Biochemist: The most distinctive residue at this site is a cysteine, set between a proline and an alanine in a loop of the target, copper resistance protein NlpE from Eikenella.

Target sequence: MQTRSALPLILLLAACTPQDNTAPASVPAAASSTAASQPPAAPAASAASTSARPAAQWSGRYYGVLPCASCEGIETTLVLKEDGSYQLTETYKQRQPFTEETAGRFTWRKPQEVLQLDKAGGERLYQIGHGQIWALDADGKQVEGELANLYILKQTASQP

Starting binder, a helical miniprotein: QKEKKFKKLLKELIKEVKKVMKKLKKEGKKEEYEAYKKIEKMLKEAYKNGDEELFREVFIELEFLNHKYNPNLKVERAIILVYLVIQ

Computed backbone of the complex, before any changes:
């Protein structure tokens, strides 16, 4: 009766580089005399020229149970936010379940079609579909064969 | 012919692990590469000896590495197929 499965959790704290790469970037701003009296101009004129999908089509909450050989499945919730952040919750369904929570930022590998989580999220790739996303392999390809449908996360209604 | 199917599926798993290792090496992900390399060595030993118990010791760690560092769904599928044979 020995279950030594708790050890792997601690290794997940591979120290993603914190925010330390920072300080030296301060620019000696000898340049500008401040025209500080300028009105705040210029807003969001940016929207007009893009044909990108509305963020509401891909943002939101996605849920699925991903395959697991050493457990009954990995209950996975991925929340994608319009500002480019995500929250990932994974619960390993086993006799003593455990939950891992990760938050971070994602980038588009293909604009609004394929996204990639940051290093904290394991650089996981997802393909955006209609009302669902596919967890992609590391080559950015969908899983083939009889397990393929198990790698779909379905968009769900918001939950509190 | 359970052992024959075990070794066939384990050979396929080893091939997928090698593909992950090559990619990690190209990407300069040395720590991840070394972790998979240790696993590959044990998988090859299990393959050579038909050692199902060694596979049972190894696949949990492989699945953890695969999920944490470089999620590879082909590797996960291959793990599941071997595991189902030796159930």
């Amino acid at each position: 009766m020995q279950t030594r499965s708790a050890l792997p959790l601690i290794l997940l704290l591979a120290a993603c580089t914190p925010q330390d790469n920072t300080a030296p970037a301060s620019v000696p701003a000898a340049a500008s005399s401040t025209a500080a009296s300028q009105p705040p101009a210029a807003p969001a004129a940016s929207a007009a020229s893009t044909s990108a999908r509305p963020a509401a089509q891909w943002s939101g909450r996605y849920y699925g149970v991903l395959p697991c050989a050493s457990c009954e499945g990995i209950e996975t919730t991925l929340v994608l936010k319009e500002d480019g952040s995500y929250q990932l919750t994974e619960t390993y369904k086993q006799r003593q379940p455990f939950t891992e929570e990760t938050a971070g930022r994602f980038t588009w590998r293909k604009p609004q079609e394929v996204l990639q989580l940051d290093k904290a999220g394991g650089e996981r790739l997802y393909q955006i579909g209609h009302g669902q996303i596919w967890a992609l392999d590391a080559d950015g390809k969908q899983v083939e064969g009889e397990l393929a449908n198990l790698y779909i996360l379905k968009q769900t209604a918001s939950q509190p | 012919q359970k052992e024959k199917k075990f070794k066939k599926l384990l050979k396929e798993l080893i091939k997928e692990v090698k593909k992950v290792m090559k990619k990690l090496k190209k990407e300069g992900k040395k720590e991840e590469y070394e972790a998979y390399k240790k696993i590959e060595k044990m998988l090859k030993e299990a393959y050579k000896n038909g050692d199902e118990e060694l596979f049972r010791e190894v696949f949990i760690e492989l699945e953890f590495l695969n999920h944490k560092y470089n999620p590879n769904l082909k590797v996960e599928r291959a793990i599941i197929l071997v595991y189902l044979v030796i159930q």

Structural biologist: Every structure and effect here comes from comparing computed models, with nothing measured. Swaps are always in the binder, and the best design so far is the parent.

Biochemist: Take E to K at position 27 with F to R at position 59. E27 has no steady contact, while F59 rests against the target's A69 and S70. Should this pair be avoided?

Structural biologist: Here, yes: predicted binding drops sharply. The model cannot place the binder reliably, so there are no contacts to explain why.

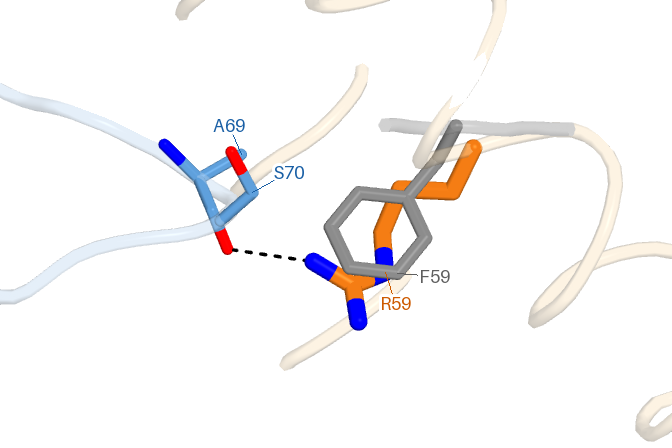
F to R at position 59 beside A69 and S70, with the old side chain gray, the new one orange and target residues blue. Each close-up shows one of several predicted models, with close polar atoms joined by dashes; the text goes by what most predictions agree on, which may be fewer bonds.

Biochemist: Consider I to F at position 60 and E to F at position 76. I60 touches target S70, and E76 hydrogen-bonds to the backbone of A69. How does this variant compare with the parent?

Structural biologist: It is predicted to bind far more tightly and becomes the parent. F60 reaches the target's Y92, Q94 and F98, while F76 covers P67, C68 and A69. The binder shifts, bringing its F64 against Y92, F98 and E100. Burying aromatic and nonpolar surface probably helps, though neither swap can claim the gain alone.

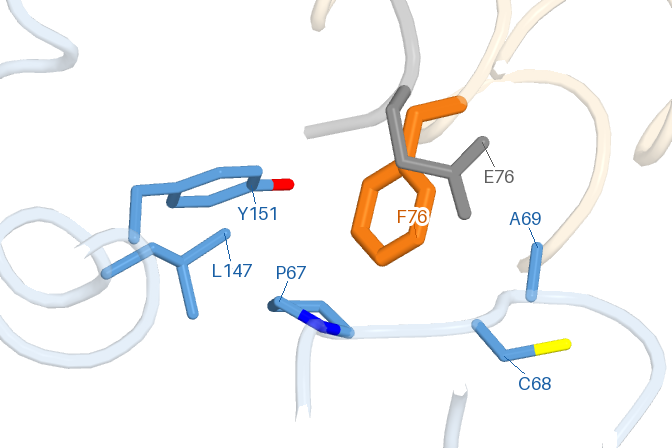
E to F at position 76, with target P67, C68, A69, L147 and Y151.

Biochemist: Now E to A at position 31, F to W at 59, E to V at 61 and P to H at 71. On the target, E31 pairs with K119, F59 touches A69 and S70, and E61 touches L9. P71 lies against D137 and A138, with a backbone hydrogen bond to A138. Is the target held less tightly?

Structural biologist: Much less tightly, the model predicts. A31 meets target C16, V61 adds L13, W59 bonds to A69's backbone, and H71 touches D137 and Y151. Those contacts may not repay the lost salt bridge and A138 bond.

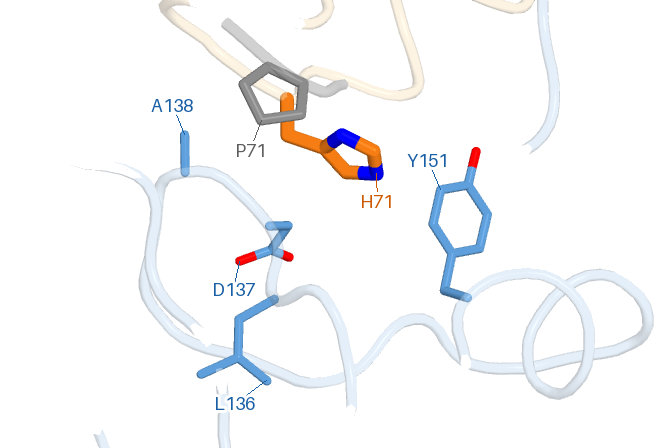
P to H at position 71, with target L136, D137, A138 and Y151.

Biochemist: What about E to K at position 32 and N to T at position 70? E32 has no stable partner, and N70 grazes target A138. Does this weaken or strengthen the association?

Structural biologist: It strengthens the predicted association, and both swaps are kept. K32 forms a salt bridge with target E123 and hydrogen-bonds to G122's backbone, while T70 still only grazes A138. Charge pairing is the likelier explanation, but the swaps come together.

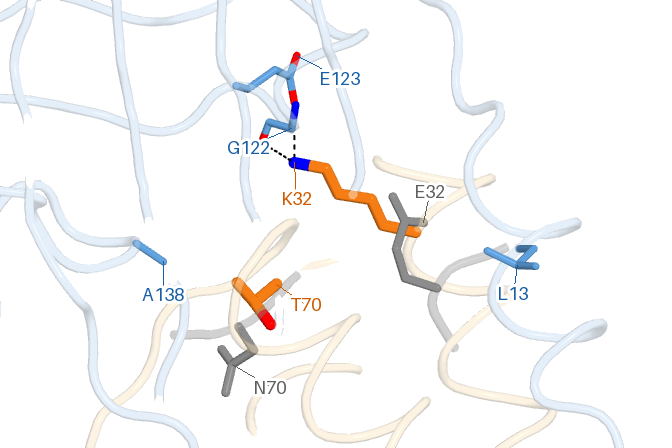
E to K at position 32 and N to T at position 70, with target G122, E123 and A138.

Biochemist: Take F to L at position 64 and L to A at position 73. F64 sits against target Y92, F98 and E100; L73 brushes V143, E144, L147 and Y151. Does binding survive intact?

Structural biologist: No, the model has it weakening greatly. A73 touches V143 and gains a backbone bond to D137, but L64 scarcely reaches Y92, and the binder's F60 loses Y92 too. Leucine may be too small to span that aromatic patch.

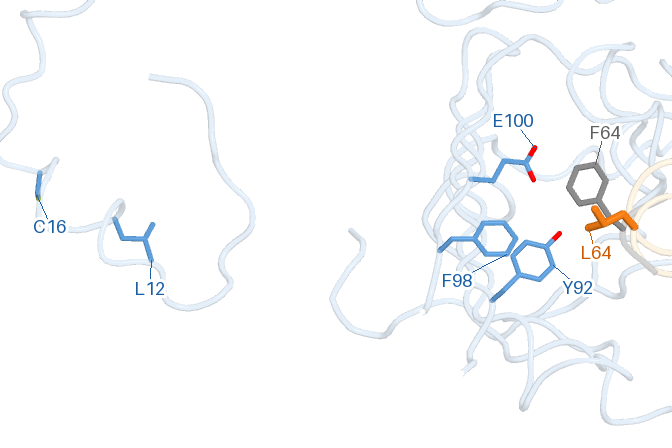
F to L at position 64, with target Y92, F98 and E100.

Biochemist: On this parent, take E to K at position 27 and F to R at position 59 again. E27 still lacks a partner, and F59 touches target A69 and S70. With only those differences, would binding stay the same?

Structural biologist: No, it is expected to fall steeply. K27 skims target A138 and D139, while R59 touches S70 and bonds to A69's backbone. The binder shifts, its K68 leaving G121 and its P71 leaving D137, but the contacts don't reveal which swap is responsible.

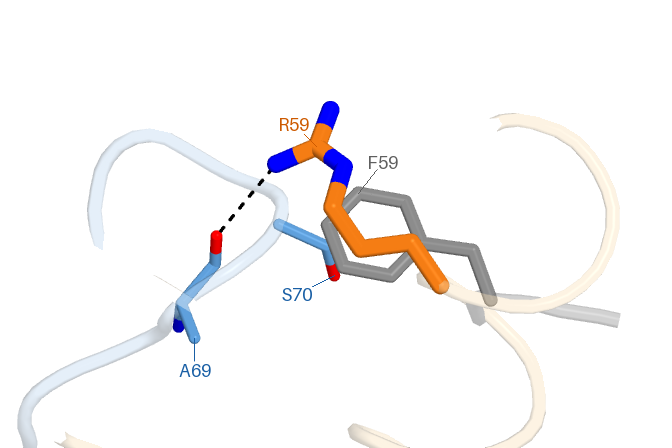
F to R at position 59, with target A69 and S70.

Biochemist: Consider E to D at position 63 and F to L at position 76. E63 nestles against target C68, A69 and S70, hydrogen-bonding to the backbone of the latter two and to S70's side chain. F76 covers P67, C68, A69 and L147. Should these be avoided?

Structural biologist: Not necessarily; predicted binding is about the same, and the parent stays. D63 keeps those hydrogen bonds, while L76 touches only A69. Apparently a shorter carboxylate can serve the loop, and position 76 need not be aromatic.

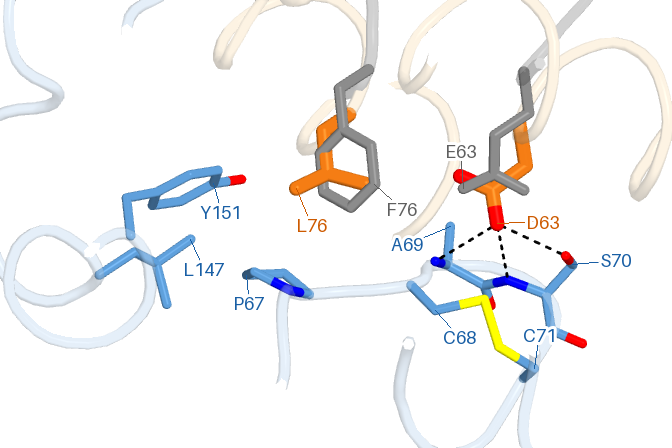
E to D at position 63 and F to L at position 76, with target P67, C68, A69, S70 and L147.

Biochemist: Now F to Y at position 60 and P to V at position 71. F60 contacts target Y92 and F98; P71 contacts R124, D137 and A138, bonding to A138's backbone. How does this compare?

Structural biologist: Modelled binding is weaker than the parent's. Y60 leaves the aromatic patch for S70, V71 touches D137 and Y151, and the binder's E63 loses its hydrogen bonds to S70. The added hydroxyl may suit the patch poorly, though replacing proline could also move the binder.

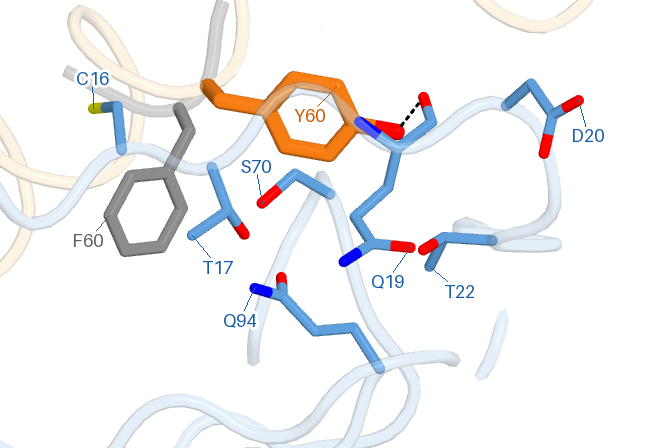
F to Y at position 60, with target residues including S70 and Q94.

Biochemist: Take F to Y at position 59, which touches target A69 and S70, and F to I at position 60, which touches Y92 and F98. Is the target bound less tightly?

Structural biologist: Yes, far less in the prediction. Y59 keeps only S70, which I60 hardly reaches, and the binder's K68 loses A120, G121 and G122. Again, losing phenylalanine at 60 accompanies losing its aromatic partners, suggesting that ring matters.

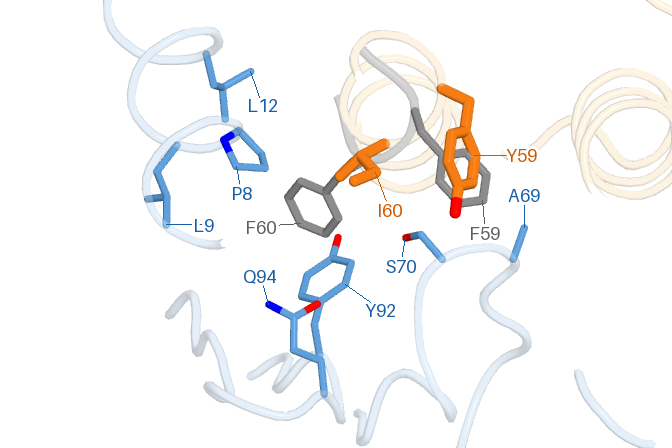
F to Y at position 59 and F to I at position 60, with target A69, S70, Y92 and Q94.

Biochemist: What about F to L at position 64 with F to V at position 76? F64 lies on target Y92, F98 and E100, and F76 on P67, C68, A69 and L147. Weaker or stronger?

Structural biologist: Much weaker by prediction, with no dependable docked arrangement. Shrinking both side chains plausibly removes too much packing, but no contacts are available to confirm that.

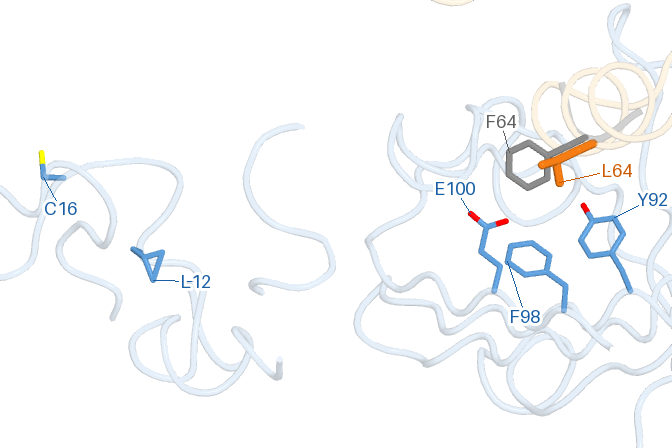
F to L at position 64, with target Y92, F98 and E100.

Biochemist: Consider E to M at position 61 and Y to M at position 83. E61 just brushes target L11, and Y83 just brushes A69. Does binding survive intact?

Structural biologist: Yes, computed binding is about unchanged, so the parent stays. M61 settles against target L9 and L13, and M83 remains marginal at A69. Extra contact with the target's greasy N-terminal stretch seems to buy little.

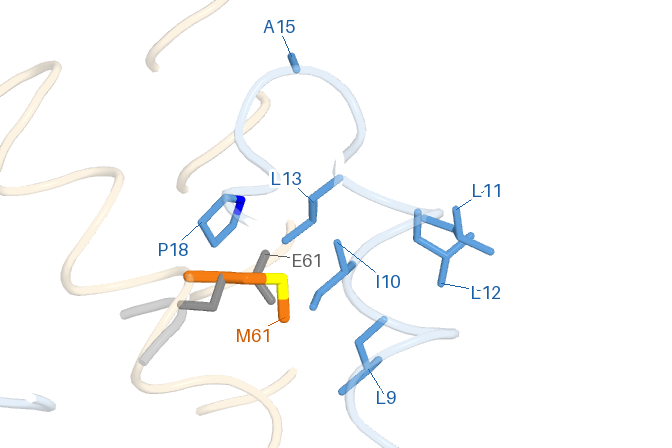
E to M at position 61, with target L9, L11 and L13.

Biochemist: Now F to R at position 59, P to N at 71, L to T at 73 and I to H at 80. On the target, F59 touches A69 and S70, P71 meets R124, D137 and A138, L73 skims V143 and nearby residues, and I80 touches A69. Would binding remain the same?

Structural biologist: No, it is predicted to increase, and this becomes the parent. R59 hydrogen-bonds to target S70 and Q94, N71 to L136's backbone, and H80 to A69's backbone. T73 rests on V143, and the binder's T70 takes over the backbone bond to A138. Polar side chains probably suit these exposed loop edges, though credit is shared. Arginine at 59 is evidently acceptable in this company.

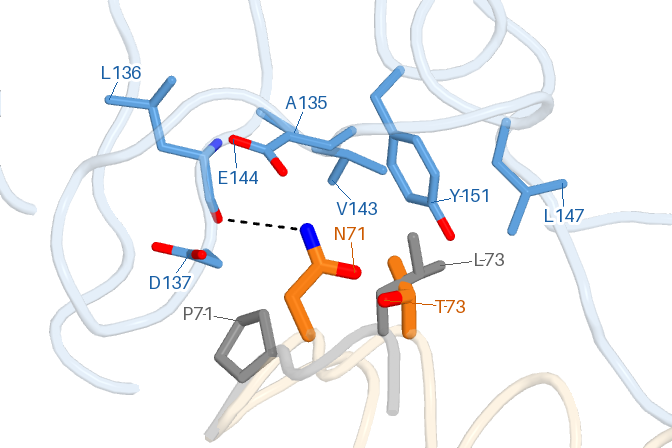
P to N at position 71 and L to T at position 73, with target L136, D137, V143 and Y151.

Biochemist: Take E to A at position 63 and F to L at position 64. E63 hydrogen-bonds to target A69 and S70 and touches C68 and Y92; F64 contacts Y92, F98 and E100. Should these be avoided?

Structural biologist: Together, yes: modelled binding plunges. A63 touches A69 and S70 without hydrogen bonds, and L64 meets L12 and Y92 but loses F98 and E100. The binder's R59 also loses Q94. Both the polar anchor and the aromatic packing appear compromised.

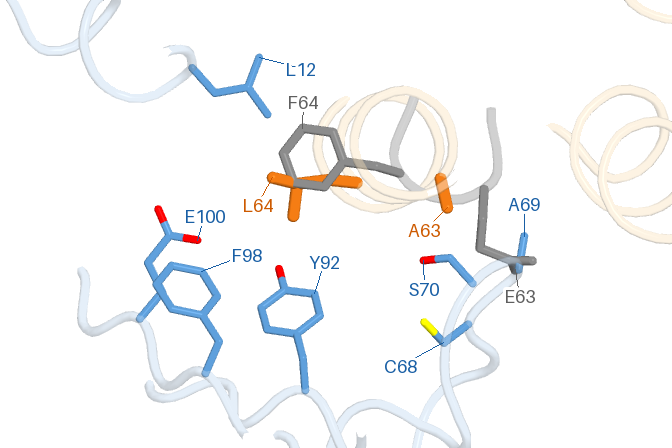
E to A at position 63 and F to L at position 64, with target A69, S70, Y92, F98 and E100.

Biochemist: Consider E to A at position 63, K to E at 68, Y to N at 69 and R to E at 77. E63 grips the target's A69 and S70. K68 pairs with E100, bonds to A120's backbone and touches G121, G122 and R124. Y69 rests on G122, and R77 grazes E146. How does this compare?

Structural biologist: Predicted binding is far weaker, and no trustworthy complex emerges. Removing the loop's hydrogen bonds while placing acids near target glutamates could explain it.

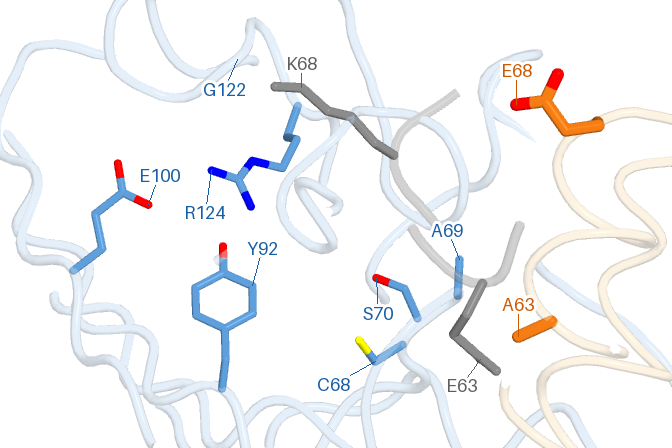
E to A at position 63 and K to E at position 68, with target A69, S70, E100, G122 and R124.

Biochemist: What about N to G at position 71, F to Q at 76, I to F at 79 and H to I at 80? N71 bonds to target L136 and touches D137 and Y151. F76 covers P67 through A69 and L147, I79 touches A69, and H80 bonds to its backbone. Is the target bound less tightly?

Structural biologist: Much less, according to the model, which finds no convincing placement. Lost hydrogen bonds and nonpolar cover may both contribute, but the swaps cannot be separated.

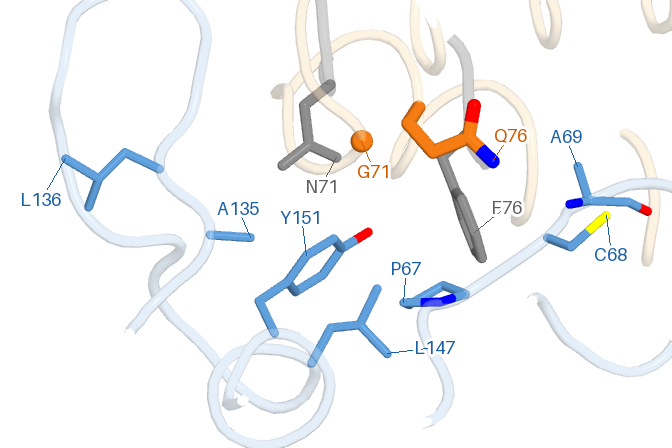
N to G at position 71 and F to Q at position 76, with target P67, C68, A69, L136 and Y151.

Biochemist: Which design is best overall?

Structural biologist: The one carrying K32, R59, F60, T70, N71, T73, F76 and H80. Its interface is confidently modelled, and its predicted binding far exceeds the starting binder's.

Final binder: QKEKKFKKLLKELIKEVKKVMKKLKKEGKKEKYEAYKKIEKMLKEAYKNGDEELFREVRFELEFLNHKYTNNTKVFRAIHLVYLVIQ

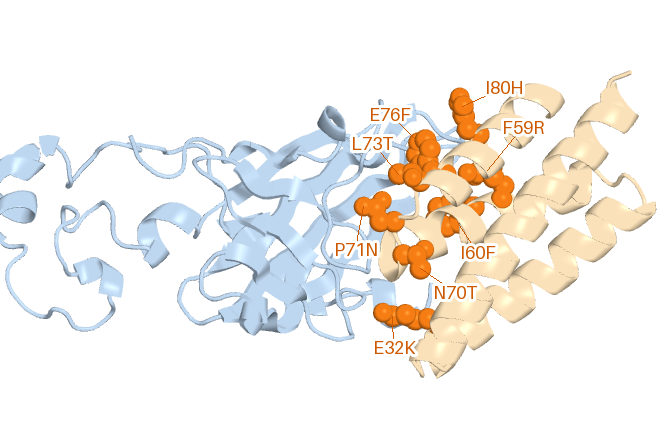
The final complex, target pale blue and binder pale orange, with side chains that differ from the start as orange spheres.

Biochemist: So what does this target want from a binder?

Structural biologist: The predictions favor phenylalanines at binder positions 60 and 64 against the target's Y92 and F98, a carboxylate at 63 for the A69 and S70 loop, and a sizeable nonpolar side chain at 76 over that loop. Around this core, they favor lysines at 32 and 68 facing target E123 and E100, and hydrogen-bonding side chains at 59, 71 and 80. The binder's H67, never swapped, bonds to target E90 and R124. The models disfavor variants that shrink 60 or 64, strip the carboxylate from 63, reverse the charge at 68, or put valine or glutamine at 76. Since every variant combines swaps, each single-position preference remains an inference.